Fitting an antibody Fv to THEM4

The surface covered by this binder combined a stretch of loop rich in charged and polar side chains with a hydrophobic patch formed by helix and strand residues. It belonged to the acyl-coenzyme A thioesterase THEM4 from Clostridia.

The target sequence was: MEFLYDHMGFACGEQNPQGLHLKFETNGEKVWSTFTPKPEHQGYPGLMHGGLITTVMDEVMARCVNLLGFHGVTARMELRFREGIPIGETIKVEASIVNARKTIVDLEANTYLSNGKLAAEAKARFMVIGKIEEDKKFMNSNNGVKN

The starting antibody Fv was: VH: QVQLQQSGADLVRPGASVKLSCTASGFTFNNFFLHWVKQRPEQGLEWIGRIFLSIGVTKYAPKFQDKATLTADTSSNTAYLQLSSLTSEDTAVYYCGRLNDKDSWGQGTTLTVSS VL: DIVMTQSQKLMSTSVGDRVSITCKASQIIFRSLAWYQQKPGQSPKPLIYLASTRHTGVPDRFTGSGSGTDFTLTINNVQSDDLADYFCLQSFELPSTFGAGTKLELK

The two are predicted to dock like this:
Amino acid sequence: MEFLYDHMGFACGEQNPQGLHLKFETNGEKVWSTFTPKPEHQGYPGLMHGGLITTVMDEVMARCVNLLGFHGVTARMELRFREGIPIGETIKVEASIVNARKTIVDLEANTYLSNGKLAAEAKARFMVIGKIEEDKKFMNSNNGVKN
Amino acid sequence: QVQLQQSGADLVRPGASVKLSCTASGFTFNNFFLHWVKQRPEQGLEWIGRIFLSIGVTKYAPKFQDKATLTADTSSNTAYLQLSSLTSEDTAVYYCGRLNDKDSWGQGTTLTVSS
Amino acid sequence: DIVMTQSQKLMSTSVGDRVSITCKASQIIFRSLAWYQQKPGQSPKPLIYLASTRHTGVPDRFTGSGSGTDFTLTINNVQSDDLADYFCLQSFELPSTFGAGTKLELK
């Protein structure tokens, strides 16, 4: 599965020294990522910042749009935080497509603690802005040449 | 929870086309990927392609790009695999299924291409 | 295309044994690997996804391990019902590709 990665993106950019460096895995229908928050990712002392939980879930949902061969931007997102995520706790984020139309993809995501407990959940609507092939020169080029 | 019923065995002549069907029951037939897989004893399992049922977006393995056409009819809860310009190499069992769900593969359709 | 290699085509075992079936990818696929079981005359049945996560209802005597290029399906306490063909599937990139399969049979 070809996911869009950019070089300097905060969530998945490999070259961003401040970034989260997320990697994605799939079975062809859902997308997963894991992440272990460090002390610099805390909001309330000892707990992962809720905004960063949101960023991770948004990014995994965006990779589900890639499963359709599209990329898009987040138009709307709703989150529910159920458990604090301790610093050092490896979380697993799972996302899947709930509904798709020509220009809109509705997604859901869940974040699990290492013991399987649900820590957060999200629903989002993405607006499709292009096909991956048309934008891969802009976002992620293997030969490094841009037109 | 997904039950997929495939069309019955078919015997066809070389050069013809055939349209195999896969009908879903027990769920809303629209918002998931449906995959098609070819199986021959000597060649094993080969992924043909997939379709996202609600909007008809398809992806094909390069080997099947000019052989297979995937379509879906959500009003009848039926997906189709059309195979064109049939040869003896197309003799196989064809499955439809969902890769990430338990018991979500059809029973298979045996296609025999013979003169 | 990513080639998935199952080096053993046939493995003989006895009820109660522990069996390990291997699968090697021609390039790094991280954990984007699934295991399937197929009995004669039946469609494939998913066992494991993401290299090590069992599908609901799969007995815990089936375990998956590995990442990168080398993967293993281990069956502990083999039952007569476990005699089947086993194959791996990568979903890291299209086209998704299967291993050729490993047949598990009684001695």

Every structure and effect described here was computed rather than measured. Binder residues are marked HC or LC, for heavy or light chain, and numbered sequentially along each chain. Unmarked residues are the target's. The starting Fv served as the current lead until a design beat it.

The first design carried glutamine in place of HC Phe52, glycine in place of LC Arg31 and threonine in place of LC Glu93. Relative to the current lead, these edits made the predicted interaction far weaker. HC Phe52, in CDR-H2, had rested against Leu68, Ile97 and Ala100, LC Arg31 had formed a salt bridge with Glu25, and LC Glu93 had grazed Met1. The variant could not be placed reliably, and no single edit could be blamed.

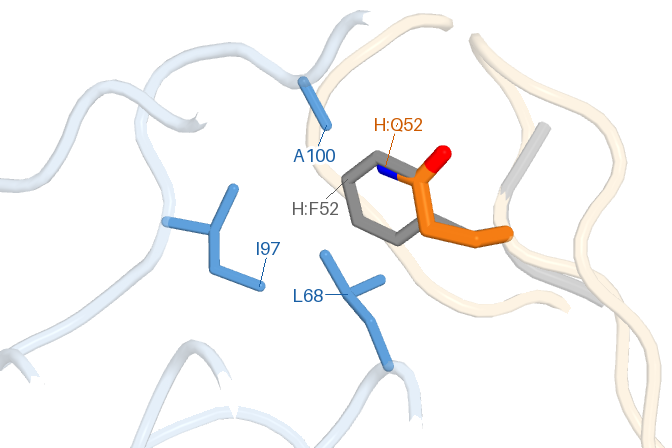
Glutamine (new, orange) in place of HC Phe52 (old, gray), with target Leu68, Ile97 and Ala100 in blue. Throughout, dashed lines are the polar contacts of just the one model drawn; some don't hold up in repeat predictions, and the text doesn't count them.

The second design, bearing leucine in place of HC Ile55 and isoleucine in place of HC Arg98, was predicted to engage the target far less tightly than the current lead. HC Ile55 had lain against Ala100 and Arg101, while HC Arg98 in CDR-H3 had paired with Glu29. No dependable binding mode emerged. Losing that salt bridge was a plausible cause, though neither edit was tested alone.

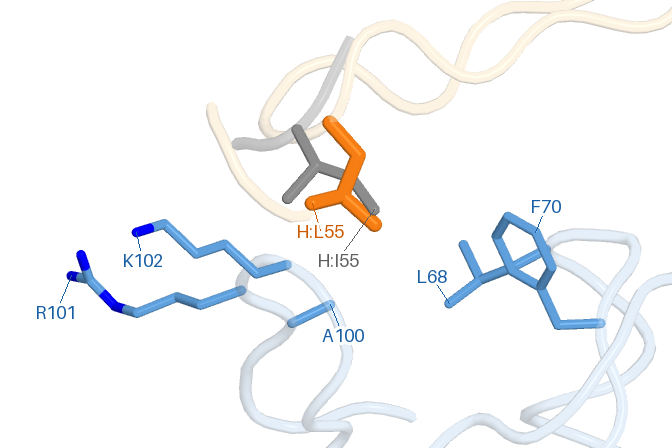
Leucine in place of HC Ile55, near target Phe70, Ala100 and Arg101.

Next came alanine in place of HC Ser54, which basically pushed predicted binding downward. This CDR-H2 serine had hydrogen-bonded to the backbone of Ala100. Alanine lacks the hydroxyl, so that bond probably mattered here, although the new complex was too uncertain to inspect.

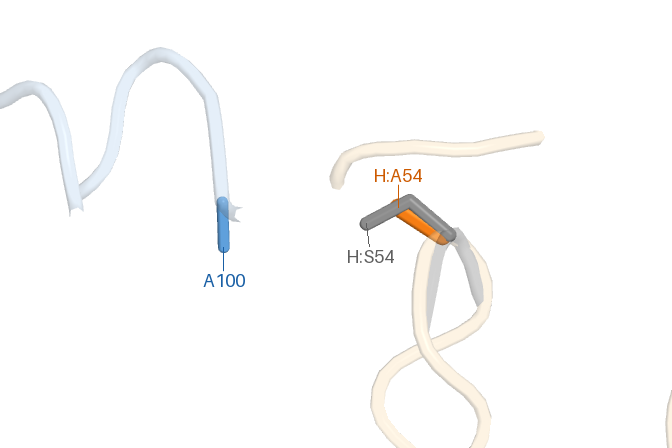
Alanine in place of HC Ser54, beside target Ala100.

The fourth design had asparagine in place of HC Phe29, arginine in place of LC Phe30 and tyrosine in place of LC Phe92. Computed affinity, with the current lead as reference, increased, and all three edits were kept. LC Arg30, in CDR-L1, retained the contact with Glu25 and added Lys23, perhaps suiting this polar surface better than a ring. LC Tyr92 only brushed Thr26, and HC position 29 had no consistent contact before or after. Elsewhere, the HC gained hydrogen bonds to Glu29 and a salt bridge to Lys30, while the HC Ser54 bond disappeared.

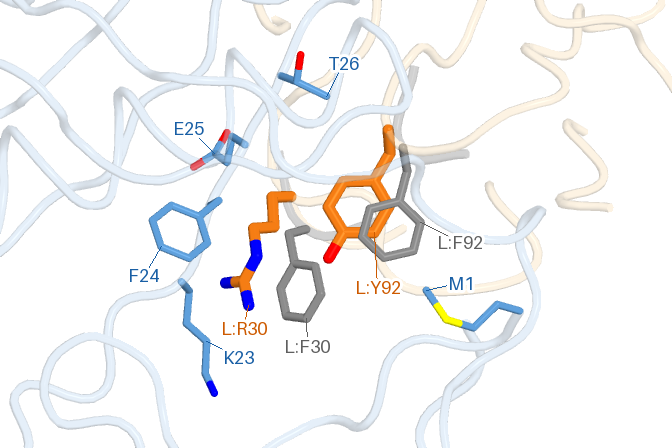
Arginine in place of LC Phe30 and tyrosine in place of LC Phe92, with target Lys23, Glu25 and Thr26.

In silico, glycine in place of LC Glu93 raised affinity, and this design became the current lead. This CDR-L3 position merely traded a glancing contact with Lys146 for one with Met1, so the benefit was probably indirect. LC Ser32 gained hydrogen bonds to Glu25 and LC Tyr49 settled against Trp32, though the Lys30 salt bridge was lost.

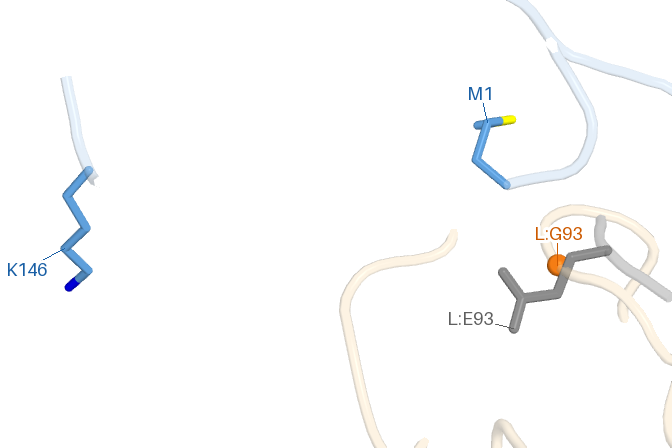
Glycine in place of LC Glu93, with target Met1 and Lys146.

Within the binder, aspartate in place of HC Phe52 sharply decreased predicted affinity. No trustworthy arrangement was found, but this edit stood alone. It likely cost so much because it put a small, charged group where a ring had covered hydrophobic Leu68, Ile97 and Ala100.

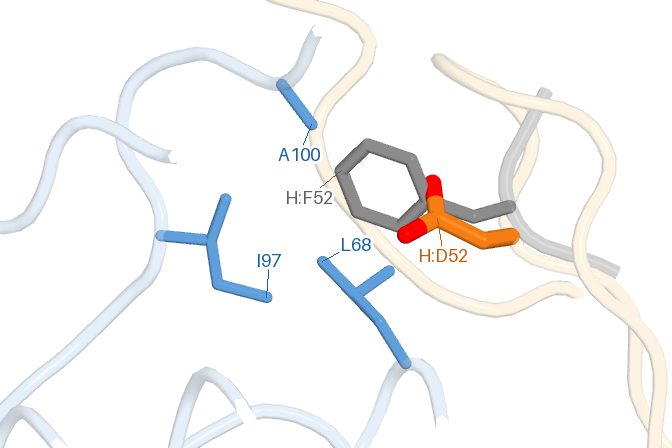
Aspartate in place of HC Phe52, overlaid on the earlier design's pose beside target Leu68, Ile97 and Ala100.

The seventh design combined threonine in place of HC Val57 with phenylalanine in place of LC Tyr92. Relative to the current lead, the pair made the modelled interaction weaker. The valine had touched Leu68 and Phe70, whereas the more polar threonine kept only Phe70. The tyrosine had leaned on Met1, whereas phenylalanine just skimmed Phe24. Either loss could have contributed.

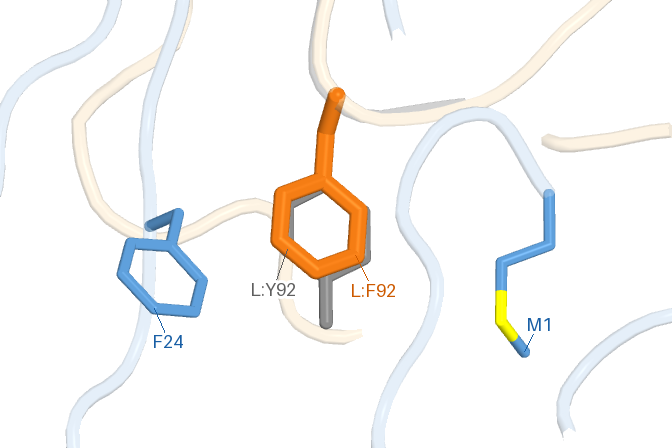
Phenylalanine in place of LC Tyr92, with target Met1 and Phe24.

The design bearing tryptophan in place of HC Phe52 and serine in place of LC Tyr49 was expected to engage the target less tightly than the current lead. Tryptophan still covered the same hydrophobic residues. The serine, a framework position, lost touch with Trp32, and hydrogen bonds from CDR-L1 to Glu25 vanished. That suggested trouble on the LC side, without clearing the bulkier ring.

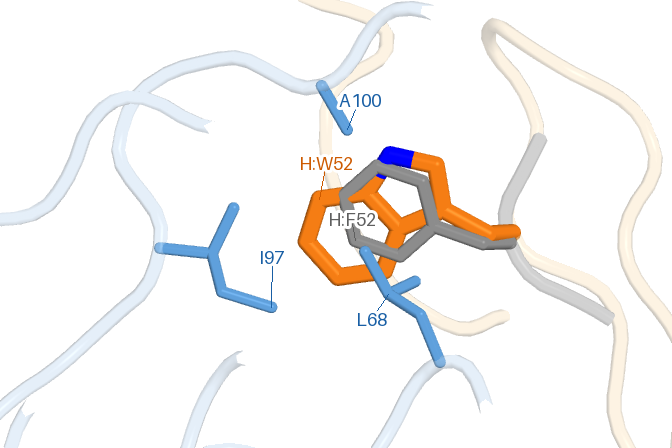
Tryptophan in place of HC Phe52, with target Leu68, Ile97 and Ala100.

Threonine in place of LC Ser91 pushed computed binding downward. The CDR-L3 serine had sat against Asn27, but threonine made only faint contact with Thr26 and Asn27, and LC Arg31 lost its backbone hydrogen bond to Glu25. There may have been too little room for the extra methyl group.

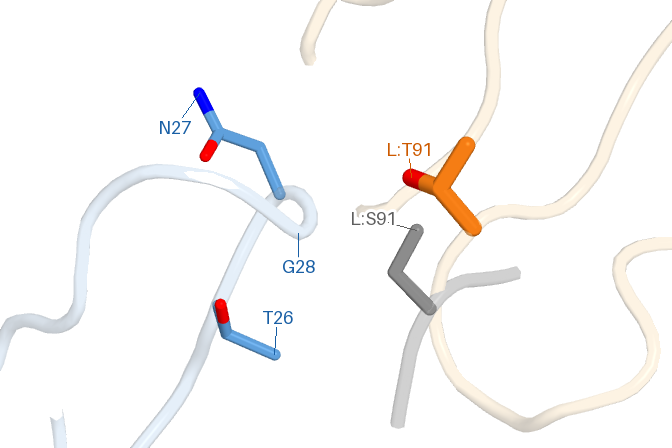
Threonine in place of LC Ser91, with target Thr26, Asn27 and Gly28.

The tenth design put serine in place of HC Asn100 and arginine in place of LC Pro95. Predicted affinity increased over the current lead, and both edits were carried forward. The CDR-H3 asparagine had scarcely reached Asn27, whereas serine hydrogen-bonded to Glu29. The arginine formed a salt bridge with Glu134, where proline had made no lasting contact. The whole binder also shifted, bringing HC Asp101 to Lys30 and LC Leu94 onto Leu67, so the credit could not be divided.

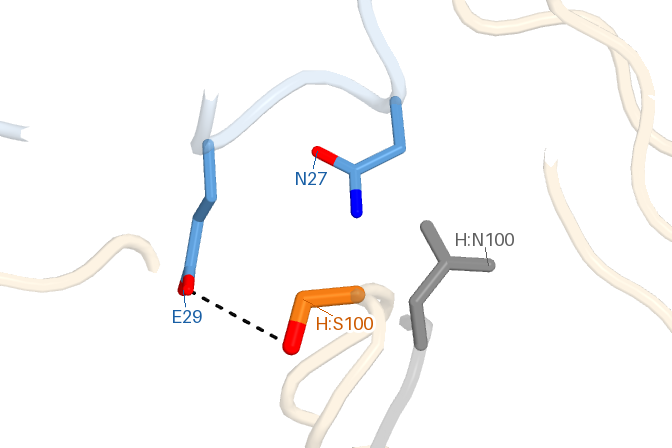
Serine in place of HC Asn100, with target Asn27 and Glu29.

In silico, glutamine in place of HC Asn31 left affinity about the same, and the current lead stayed. Both amides, in CDR-H1, lay against Val98 and Asn99 and bonded to the Ala100 backbone. Glutamine exchanged a hydrogen bond to the Val98 backbone for one to Asn99, apparently an even trade.

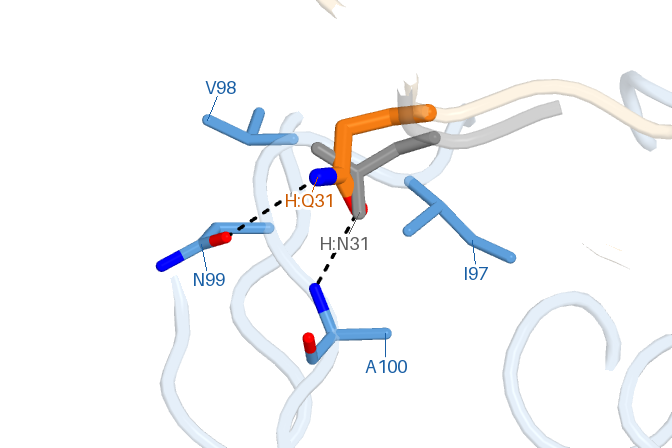
Glutamine in place of HC Asn31, with target Val98, Asn99 and Ala100.

Within the binder, asparagine in place of HC Phe52 together with phenylalanine in place of LC Leu50 greatly decreased modelled affinity. The new CDR-L2 ring kept Trp32 and added Glu25. The asparagine, however, left Ile97 and Ala100 and hardly met Leu68, and HC Asn31 lost its hold on Val98. Given the aspartate result, removing the HC ring was the likelier cause.

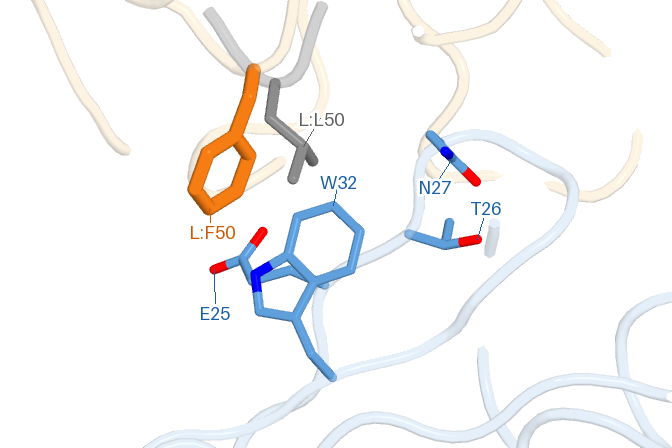
Phenylalanine in place of LC Leu50, with target Glu25 and Trp32.

Relative to the current lead, isoleucine in place of HC Val57 made the predicted interaction neither clearly stronger nor weaker, and it was not adopted. Both branched hydrophobic side chains met Phe70, so the extra carbon seemed merely tolerated. A new salt bridge from LC Arg30 to Glu25 brought no evident gain.

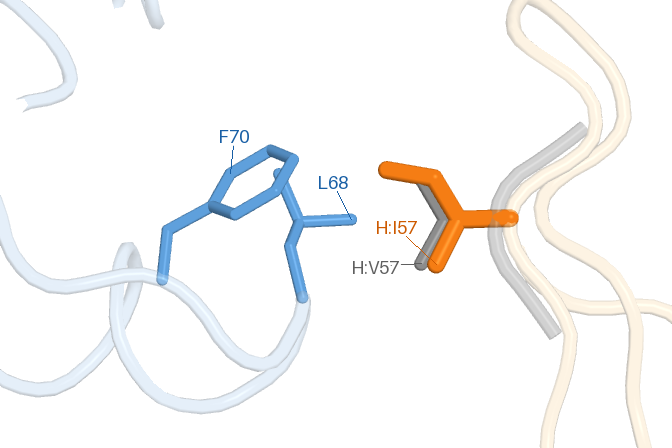
Isoleucine in place of HC Val57, with target Leu68 and Phe70.

The design bearing tryptophan in place of LC Leu50 and alanine in place of LC Arg95 was predicted to engage the target about as tightly as the current lead, which was retained. Tryptophan preserved the Trp32 contact and hydrogen-bonded to Glu25, while alanine gave up the Glu134 salt bridge. Either the effects cancelled or neither mattered much.

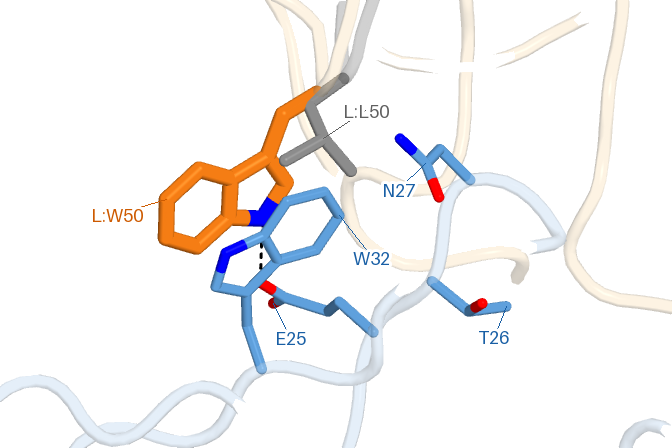
Tryptophan in place of LC Leu50, with target Glu25 and Trp32.

Another design had asparagine in place of LC Ser32, phenylalanine in place of LC Tyr49 and arginine in place of LC Tyr92. Together they pushed predicted binding downward. Asparagine kept the hydrogen bond to the Thr26 backbone, and phenylalanine lost only a marginal contact with Asn27. Arginine paired with Glu2 but surrendered the tyrosine's packing and hydrogen bond at Met1, possibly the costliest change.

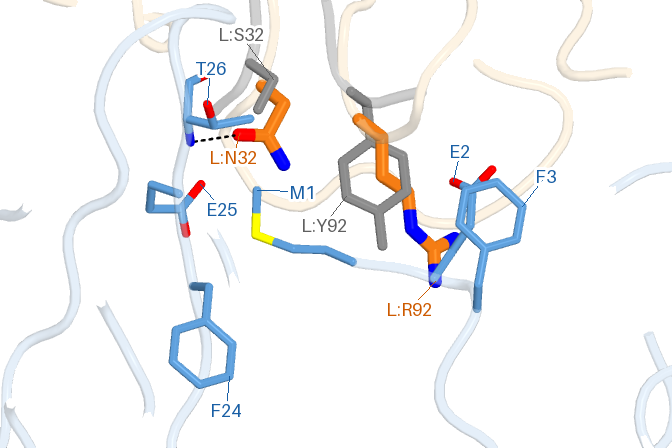
Arginine in place of LC Tyr92 and asparagine in place of LC Ser32, with target Met1, Glu2 and Thr26.

The best design overall was the tenth, with a confidently modelled interface and far better predicted binding than the start. It carried HC Asn29, HC Ser100, LC Arg30, LC Tyr92, LC Gly93 and LC Arg95.

Its sequence was: VH: QVQLQQSGADLVRPGASVKLSCTASGFTNNNFFLHWVKQRPEQGLEWIGRIFLSIGVTKYAPKFQDKATLTADTSSNTAYLQLSSLTSEDTAVYYCGRLSDKDSWGQGTTLTVSS VL: DIVMTQSQKLMSTSVGDRVSITCKASQIIRRSLAWYQQKPGQSPKPLIYLASTRHTGVPDRFTGSGSGTDFTLTINNVQSDDLADYFCLQSYGLRSTFGAGTKLELK

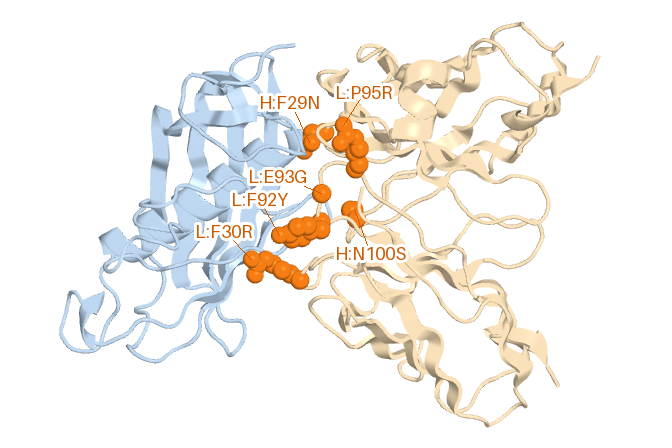
The final complex, with the target pale blue, the binder pale orange and side chains that differ from the start as orange spheres.

So what did this target want? On the hydrophobic patch, the predictions favored HC Phe52 over Leu68, Ile97 and Ala100, flanked by HC Phe33, HC Ile55 and valine or isoleucine at HC position 57, with an amide at HC position 31 bonding to the strand. Along the polar loop, they favored HC Arg98 and HC Ser100 facing Glu29, LC Arg30 and LC Arg31 beside Glu25, and the small LC Ser91 against Asn27. Near Met1, they favored LC Tyr92 and LC Gly93. Several of these preferences rested on combined edits, and LC Arg95 appeared replaceable, at least alongside LC Trp50.

Above all, the predictions argued against polar or charged side chains at HC position 52. They also disfavored branching at LC position 91 and, in the starting Fv, removing the hydroxyl of HC Ser54.